# Shaping a minibinder against the methyltransferase RsmD

The target is RsmD from Desulfuromonadia, a methyltransferase that modifies a guanine in 16S ribosomal RNA. The site considered here is a mostly helical surface, bordered by strand and loop residues.

Target sequence: MRIISGIARGRQLATFSGLDIRPTPDRVREAIFSILTSKLETFHGTNVLELFAGSGAQSLEALSRGAKCATLVDSGKTAAKVMIENIKRCRFEAETRVINQDVFATLPQLITMAPFDLILLDPPYHQNLLANAIEQIEHLKLLGKKGIICAESCKDESLCDFKTLRLMDERTYGSSKIHFLCLT

Starting minibinder, 72 residues: SIDERLRELLFNLVSAYFEGKPTVAENAQKFLDYYRKNKDTEAGKKHREKFLIVFGGDDAEKTAEEIIKKFQ

In silico complex, binder last:
């Protein structure tokens, strides 16, 4: 797994050992970021949030492509160690903040860093976390006017209607579905 | 700057509140005191809105005072 484009292109990322979830394939991350490039027009100056961040690969890709800063949240101690190592490998220590805390406990605190231009979510599939997280993002007004939510779910999941968010695009990659939402 | 100080104080209050720390009343008082001095600035108006989104109500000073009394 490696950074695909930008200033950190080619940097090899550490992954979770052994037992756990396969990381998003490089080709799927490339496809996601091709879509984000089209919809955001530029990563430069963007404020990024990643919830359920895991290895941090998506935030680090955004930073490599010119994003200004990224806040990464994950409750896992192993995830936090992997994220910190990957931040160091990409040399983005100054542009990142890692919060090793439960996502839902962290969300109210994030209002002080809002608005976010890109919000990335990849929660565990076996819990009903995605819709709840997006509802909190909406309630706390975390998404900036031109911002995009990029949310991963299992392919069978549909997101319901939100009051101030609309689905702008949706793509299926194997067993995963990627939802792109923006403000109405 | 006023904005940076309000941001820090609001972050400390929100963190203490949702983490259940014994410092909630202290942090609410620090935010309230600095907010009062600066409430008519652009930074004050911005952080008033953020405070009310998190804690509710329509008056940030009144809501902050209620938090202080509840957690003393």
């Amino acid at each position: 797994m490696r950074i695909i484009s930008g200033i950190a292109r080619g940097r090899q990322l550490a992954t979770f050992s052994g037992l756990d979830i396969r990381p998003t394939p490089d080709r799927v991350r490339e496809a996601i970021f091709s879509i984000l490039t089209s919809k955001l027009e530029t990563f430069h100056g963007t404020n990024v949030l990643e919830l359920f961040a895991g290895s941090g690969a998506q935030s680090l890709e955004a930073l490599s492509r010119g994003a200004k800063c990224a806040t990464l949240v994950d409750s896992g101690k192993t995830a936090a160690k992997v994220m910190i190592e990957n931040i160091k490998r990409c040399r983005f220590e100054a542009e990142t903040r890692v919060i090793n805390q439960d996502v839902f406990a962290t969300l109210p605190q994030l209002i002080t860093m809002a608005p976010f231009d890109l919000i990335l979510l990849d929660p565990p599939y076996h819990q009903n976390l995605l819709a709840n997280a997006i509802e909190q993002i909406e309630h706390l007004k975390l998404l900036g006017k031109k911002g995009i939510i990029c949310a991963e779910s299992c392919k069978d999941e549909s997101l319901c209607d939100f009051k101030t968010l609309r689905l702008m695009d949706e793509r299926t990659y194997g067993s995963s579905k990627i939802h792109f939402l923006c403000l109405t | 700057s006023i904005d940076e100080r309000l941001r820090e104080l609001l972050f400390n209050l929100v963190s203490a509140y949702f983490e259940g720390k014994p410092t909630v009343a202290e942090n609410a008082q620090k935010f309230l005191d600095y907010y009062r001095k600066n409430k008519d600035t652009e930074a004050g108006k911005k952080h008033r809105e953020k405070f009310l989104i998190v804690f509710g109500g329509d008056d940030a000073e009144k809501t902050a005072e209620e938090i202080i009394k509840k957690f003393q």

All structures and outcomes here are computed estimates, which only experiments could confirm.

The binder's first helix lies against target Pro108, Gln109 and Thr112, while its third helix meets target Ile111, Ala114, Leu140 and Lys141. Each mutant is one edit to the working design, meaning the best binder so far, and is compared with it.

## The middle of the first helix

Binder Val14 rests against target Pro108 and Gln109. What happens when p.Val14Ala shortens it to a methyl group?

Result: The modelled interface deteriorates sharply, and Val14 stays. The mutant cannot be placed reliably on the target, which suggests that nonpolar bulk here helps seat the helix.

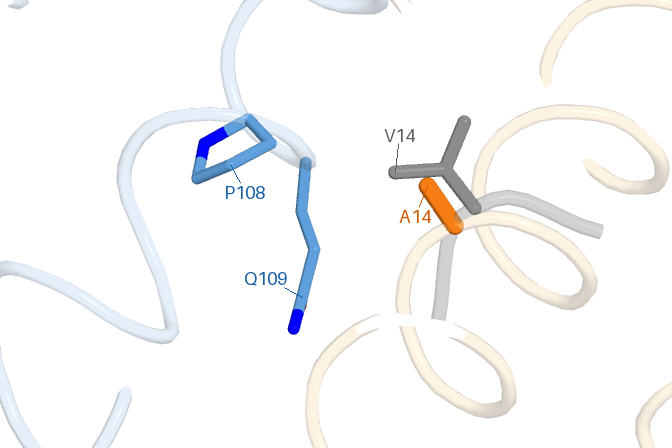
The p.Val14Ala edit, with the old side chain in gray, the new one in orange, and target Pro108 and Gln109 in blue. Each close-up shows one of several predicted models, with close polar atoms joined by dashes; only those that persist from model to model count as bonds in the text.

What if p.Val14Leu instead lengthens the side chain facing target Pro108 and Gln109?

Result: The calculation favors this mutant, and Leu14 joins the working design. Leucine touches Gln109 but no longer Pro108, and binder Glu19 loses its hydrogen bond to Gln109. Those contacts do not explain the gain, though a larger side chain may bury more surface.

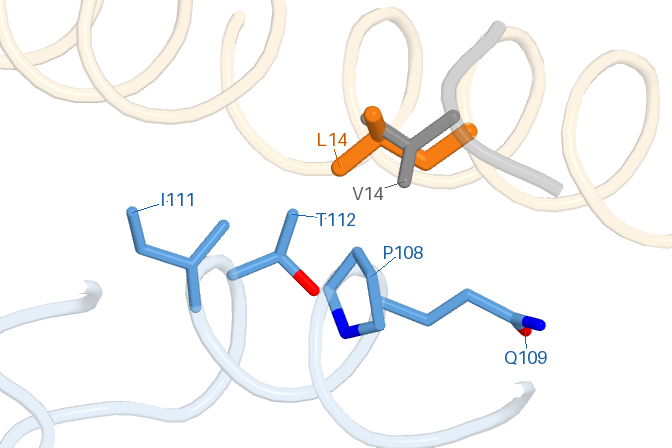
The p.Val14Leu edit beside target Pro108, Gln109, Ile111 and Thr112.

Binder Phe11 now lies across target Gln109, Thr112 and Met113. How does the smaller, more polar ring of p.Phe11His fare?

Result: There is little change, so Phe11 remains. Histidine touches Thr112 and hydrogen-bonds to it, but gives up the other contacts, while binder Lys50 loses its hydrogen bond to the backbone of target Ala114. The new bond may offset these losses.

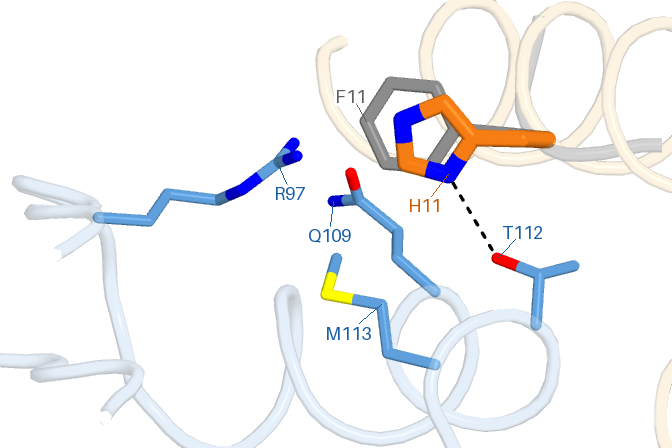
The p.Phe11His edit with target Arg97, Gln109, Thr112 and Met113.

And a larger ring over target Gln109, Thr112 and Met113, through p.Phe11Trp?

Result: The modelled interface improves, and Trp11 is carried forward. Tryptophan has the same partners as phenylalanine, so its broader indole probably covers them more fully.

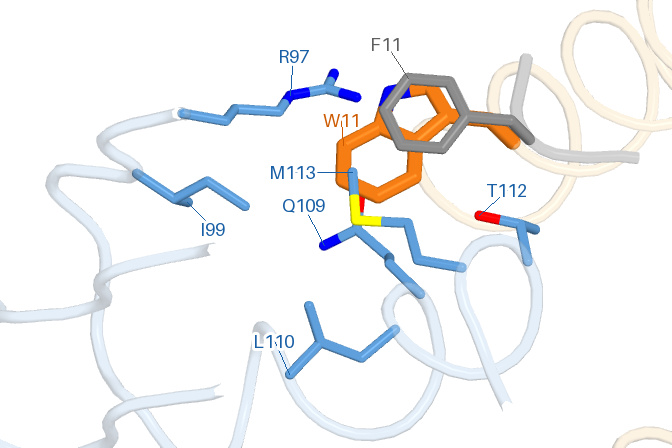
The p.Phe11Trp edit among target Arg97, Ile99, Gln109, Leu110, Thr112 and Met113.

Binder Leu14 leans on target Gln109. Does it matter if p.Leu14Ile keeps the size but moves the branch point?

Result: The calculation finds the two about equal, and Leu14 is kept. Isoleucine reaches target Pro108 as well as Gln109. Valine did too, so nonpolar volume seems to matter more than that particular contact.

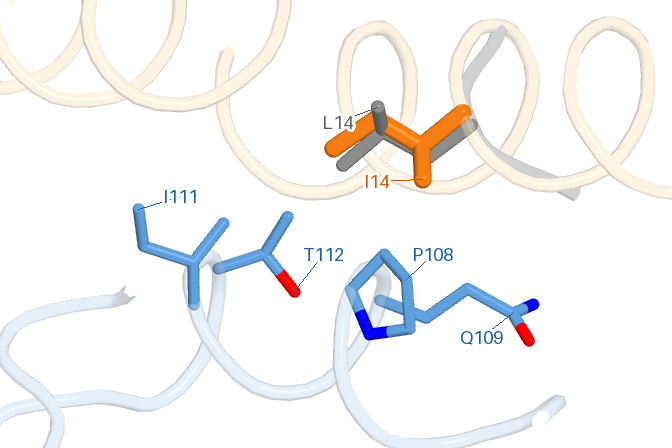
The p.Leu14Ile edit facing target Pro108, Gln109, Ile111 and Thr112.

Binder Trp11 covers target Gln109, Thr112 and Met113. What follows when p.Trp11Arg puts a long, positively charged side chain there?

Result: This mutant is strongly disfavored by the calculation, leaving Trp11 in place. The arginine sits near target Arg97, where like charges probably repel, and the ring's packing is gone. Binder Arg7 also loses touch with target Thr112, and binder Lys50 loses its bond to target Ala114.

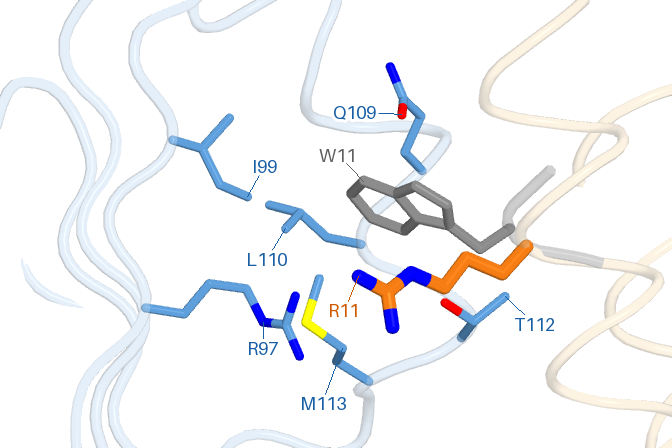
The p.Trp11Arg edit with target Arg97, Ile99, Gln109, Leu110, Thr112 and Met113.

The partner of binder Leu14, target Gln109, is polar. What does a small hydroxyl-bearing side chain do here, in p.Leu14Ser?

Result: The modelled interface deteriorates greatly, so Leu14 stays. As with alanine, no dependable arrangement of the complex emerges. Glutamine has methylene groups as well as an amide, and serine is probably too small and polar to cover them.

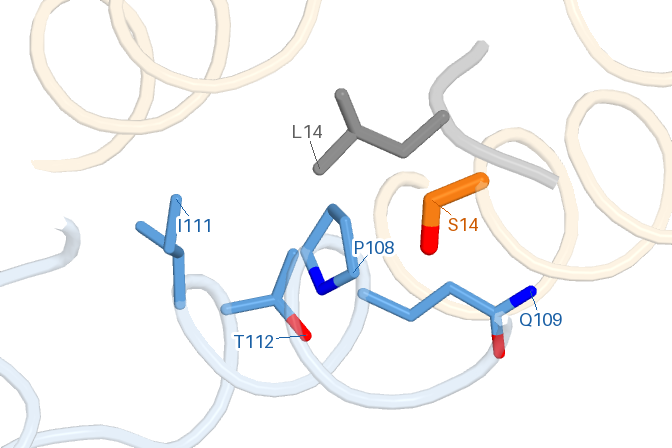
The p.Leu14Ser edit near target Pro108, Gln109, Ile111 and Thr112.

## The end of the first helix

Binder Glu19 only grazes target Gln101 and Gln109. What comes of exchanging its carboxylate for an imidazole, with p.Glu19His?

Result: Histidine is favored by the calculation and enters the working design. It hydrogen-bonds to both glutamines and rests against target Gln101 and Ala105. Unlike glutamate, it can donate as well as accept hydrogen bonds, which may suit these amides.

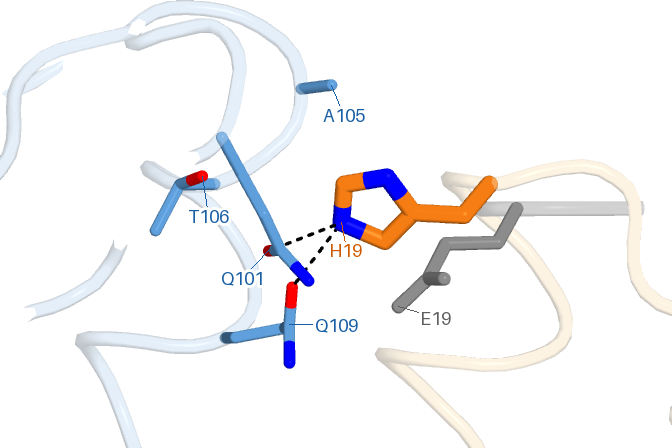
The p.Glu19His edit alongside target Gln101, Ala105, Thr106 and Gln109.

## The second and third helices

Binder Lys50, in the third helix, lies along target Ile111 and hydrogen-bonds to the backbone of Ile111 and Ala114. How does p.Lys50Met, similarly flexible but uncharged, compare?

Result: The calculation disfavors it heavily, and Lys50 is retained. Methionine still touches Ile111 but makes no backbone hydrogen bonds, pointing to lysine's ammonium tip as the likely missing ingredient.

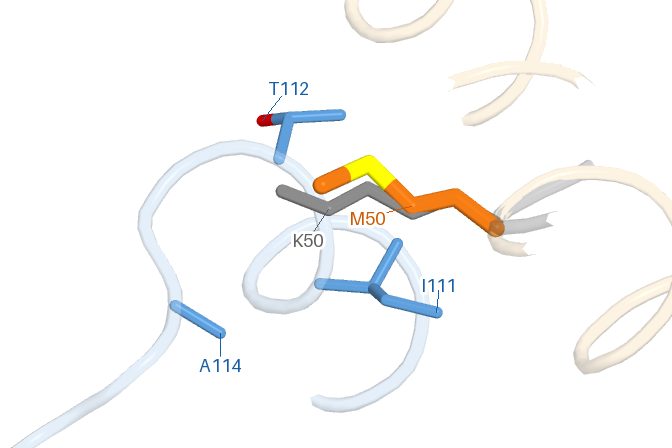
The p.Lys50Met edit beside target Ile111, Thr112 and Ala114.

Binder Tyr34, in the second helix, has no lasting contact with the target. What is the effect of removing its hydroxyl through p.Tyr34Phe?

Result: The modelled interface holds about level, and Tyr34 stays. Phenylalanine likewise finds no consistent partner, so the hydroxyl appears to matter little. Binder Trp11 loses contact with target Met113 at no evident cost.

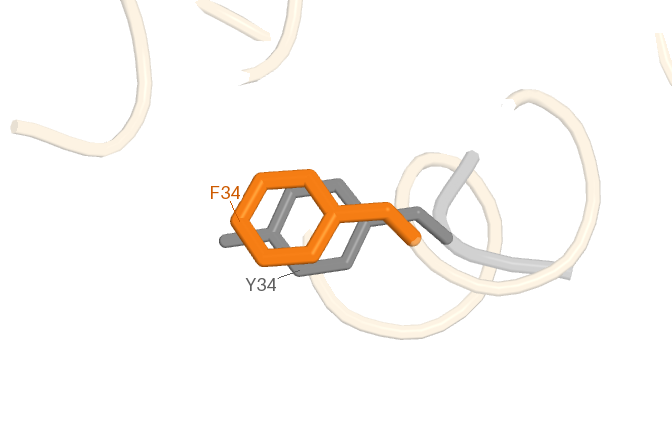
The p.Tyr34Phe edit, with no target residue close enough to be drawn.

Return to binder Lys50, packed against target Ile111 and bonded to the nearby backbone. What does an aromatic ring bring, in p.Lys50Phe?

Result: The modelled interface deteriorates severely, and lysine remains. This mutant has no trustworthy docked position. Like methionine, phenylalanine cannot donate side-chain hydrogen bonds, and its rigid bulk may also be hard to accommodate.

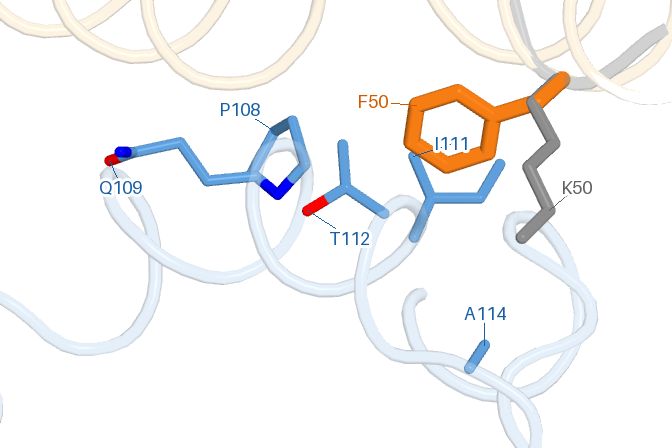
The p.Lys50Phe mutant laid onto the earlier design's pose, with target Pro108, Gln109, Ile111, Thr112 and Ala114.

## Across the binding face

Binder Trp11 still spans target Gln109, Thr112 and Met113. With His19 now in the binder, how does p.Trp11Arg fare?

Result: It is again strongly disfavored by the calculation, and Trp11 is kept. This time the complex is too uncertain to read contacts from. The bonds from His19 apparently cannot compensate for replacing the ring with a positive charge.

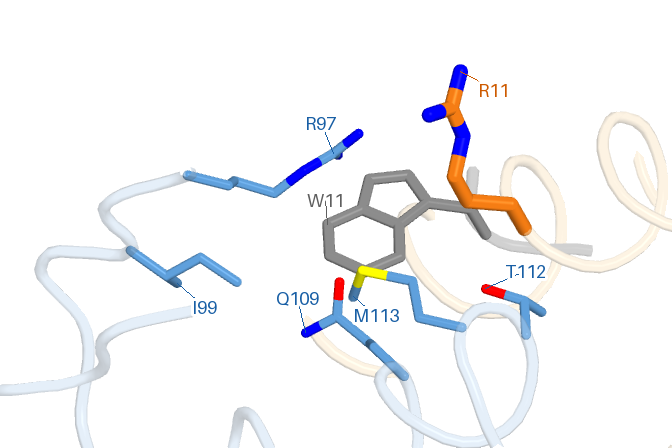
The p.Trp11Arg edit near target Arg97, Ile99, Gln109, Thr112 and Met113.

Binder Ile53 nestles against target Ile111, Leu140 and Lys141, and its backbone hydrogen-bonds to target His139. What about p.Ile53Thr, still branched but smaller and polar?

Result: The modelled interface deteriorates, though less than with the edits at binder Lys50, and Ile53 stays. Threonine keeps Ile111 and Leu140 but loses Lys141 and the bond to His139. It probably fills this largely nonpolar patch less well.

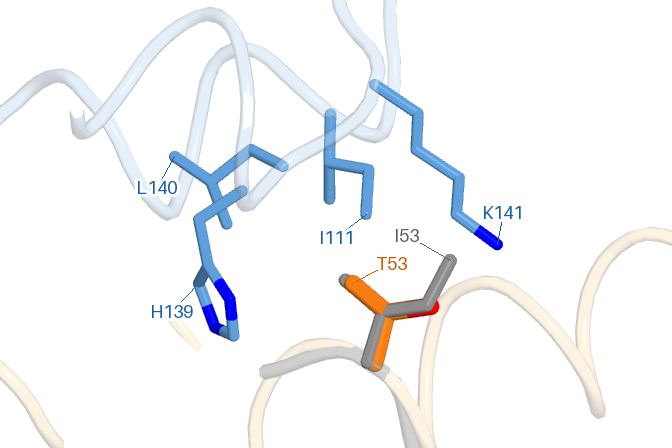
The p.Ile53Thr edit among target Ile111, His139, Leu140 and Lys141.

Binder His19 bonds to target Gln101 and Gln109 while touching Gln101 and Ala105. What changes when p.His19Gln swaps the ring for an amide?

Result: The calculation has no clear preference, so His19 remains. Glutamine preserves the hydrogen bonds without the ring's packing, and binder Trp11 loses contact with target Met113. Hydrogen bonding therefore seems to be this position's main contribution.

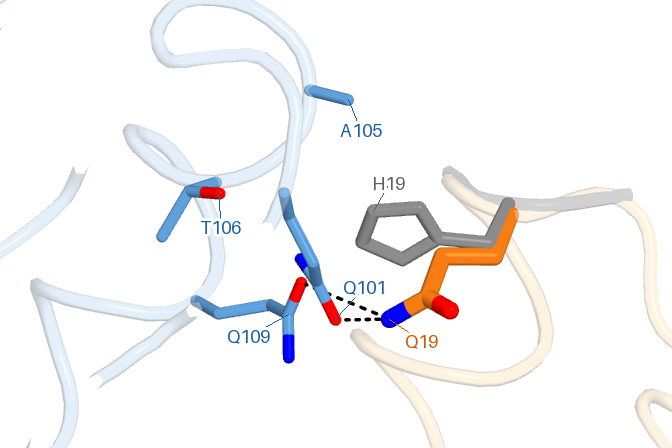
The p.His19Gln edit with target Gln101, Ala105, Thr106 and Gln109.

Binder Phe18 sits against target Pro108. What happens when p.Phe18Asp substitutes a short acidic side chain?

Result: The calculation disfavors the mutant by a wide margin, and Phe18 is retained. No convincing placement on the target is found. Aromatic rings often pack well against proline, so lost packing, a poorly solvated charge, or both could be responsible.

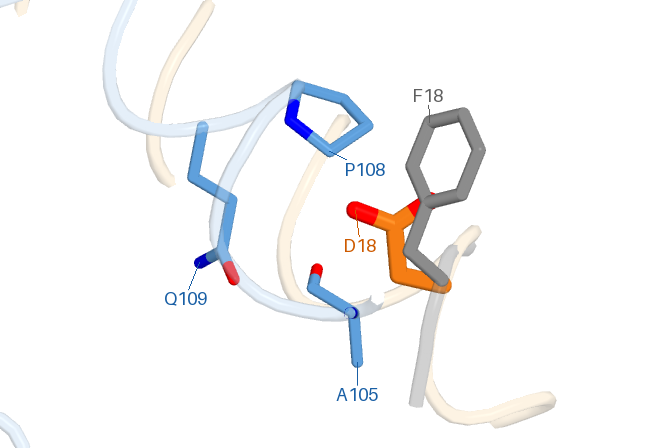
The p.Phe18Asp edit beside target Ala105, Pro108 and Gln109.

## The whole interface

The best design carries p.Phe11Trp/p.Val14Leu/p.Glu19His. The calculation strongly favors it over the starting binder, and its interface is predicted with confidence.

Final sequence: SIDERLRELLWNLLSAYFHGKPTVAENAQKFLDYYRKNKDTEAGKKHREKFLIVFGGDDAEKTAEEIIKKFQ

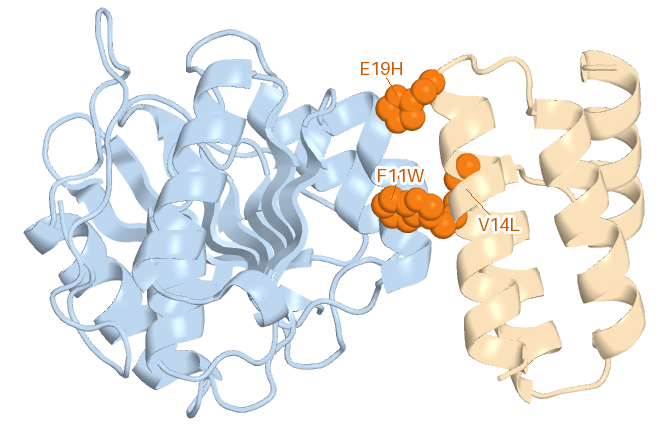
The final complex, with the target in pale blue, the binder in pale orange, and side chains that differ from the start as orange spheres.

What does this target want from a binder? On the first helix, the predictions favor a broad aromatic ring at position 11, over target Gln109, Thr112 and Met113, and leucine or isoleucine at 14. They favor keeping phenylalanine at 18 against target Pro108, with histidine or glutamine at 19 to bond to target Gln101 and Gln109. On the third helix, they favor lysine at 50, reaching the target's backbone, and nonpolar isoleucine at 53.

The same predictions argue against arginine at binder position 11, near target Arg97, and against small side chains at 14, aspartate at 18, threonine at 53, and nonpolar replacements at 50 that give up lysine's hydrogen bonds.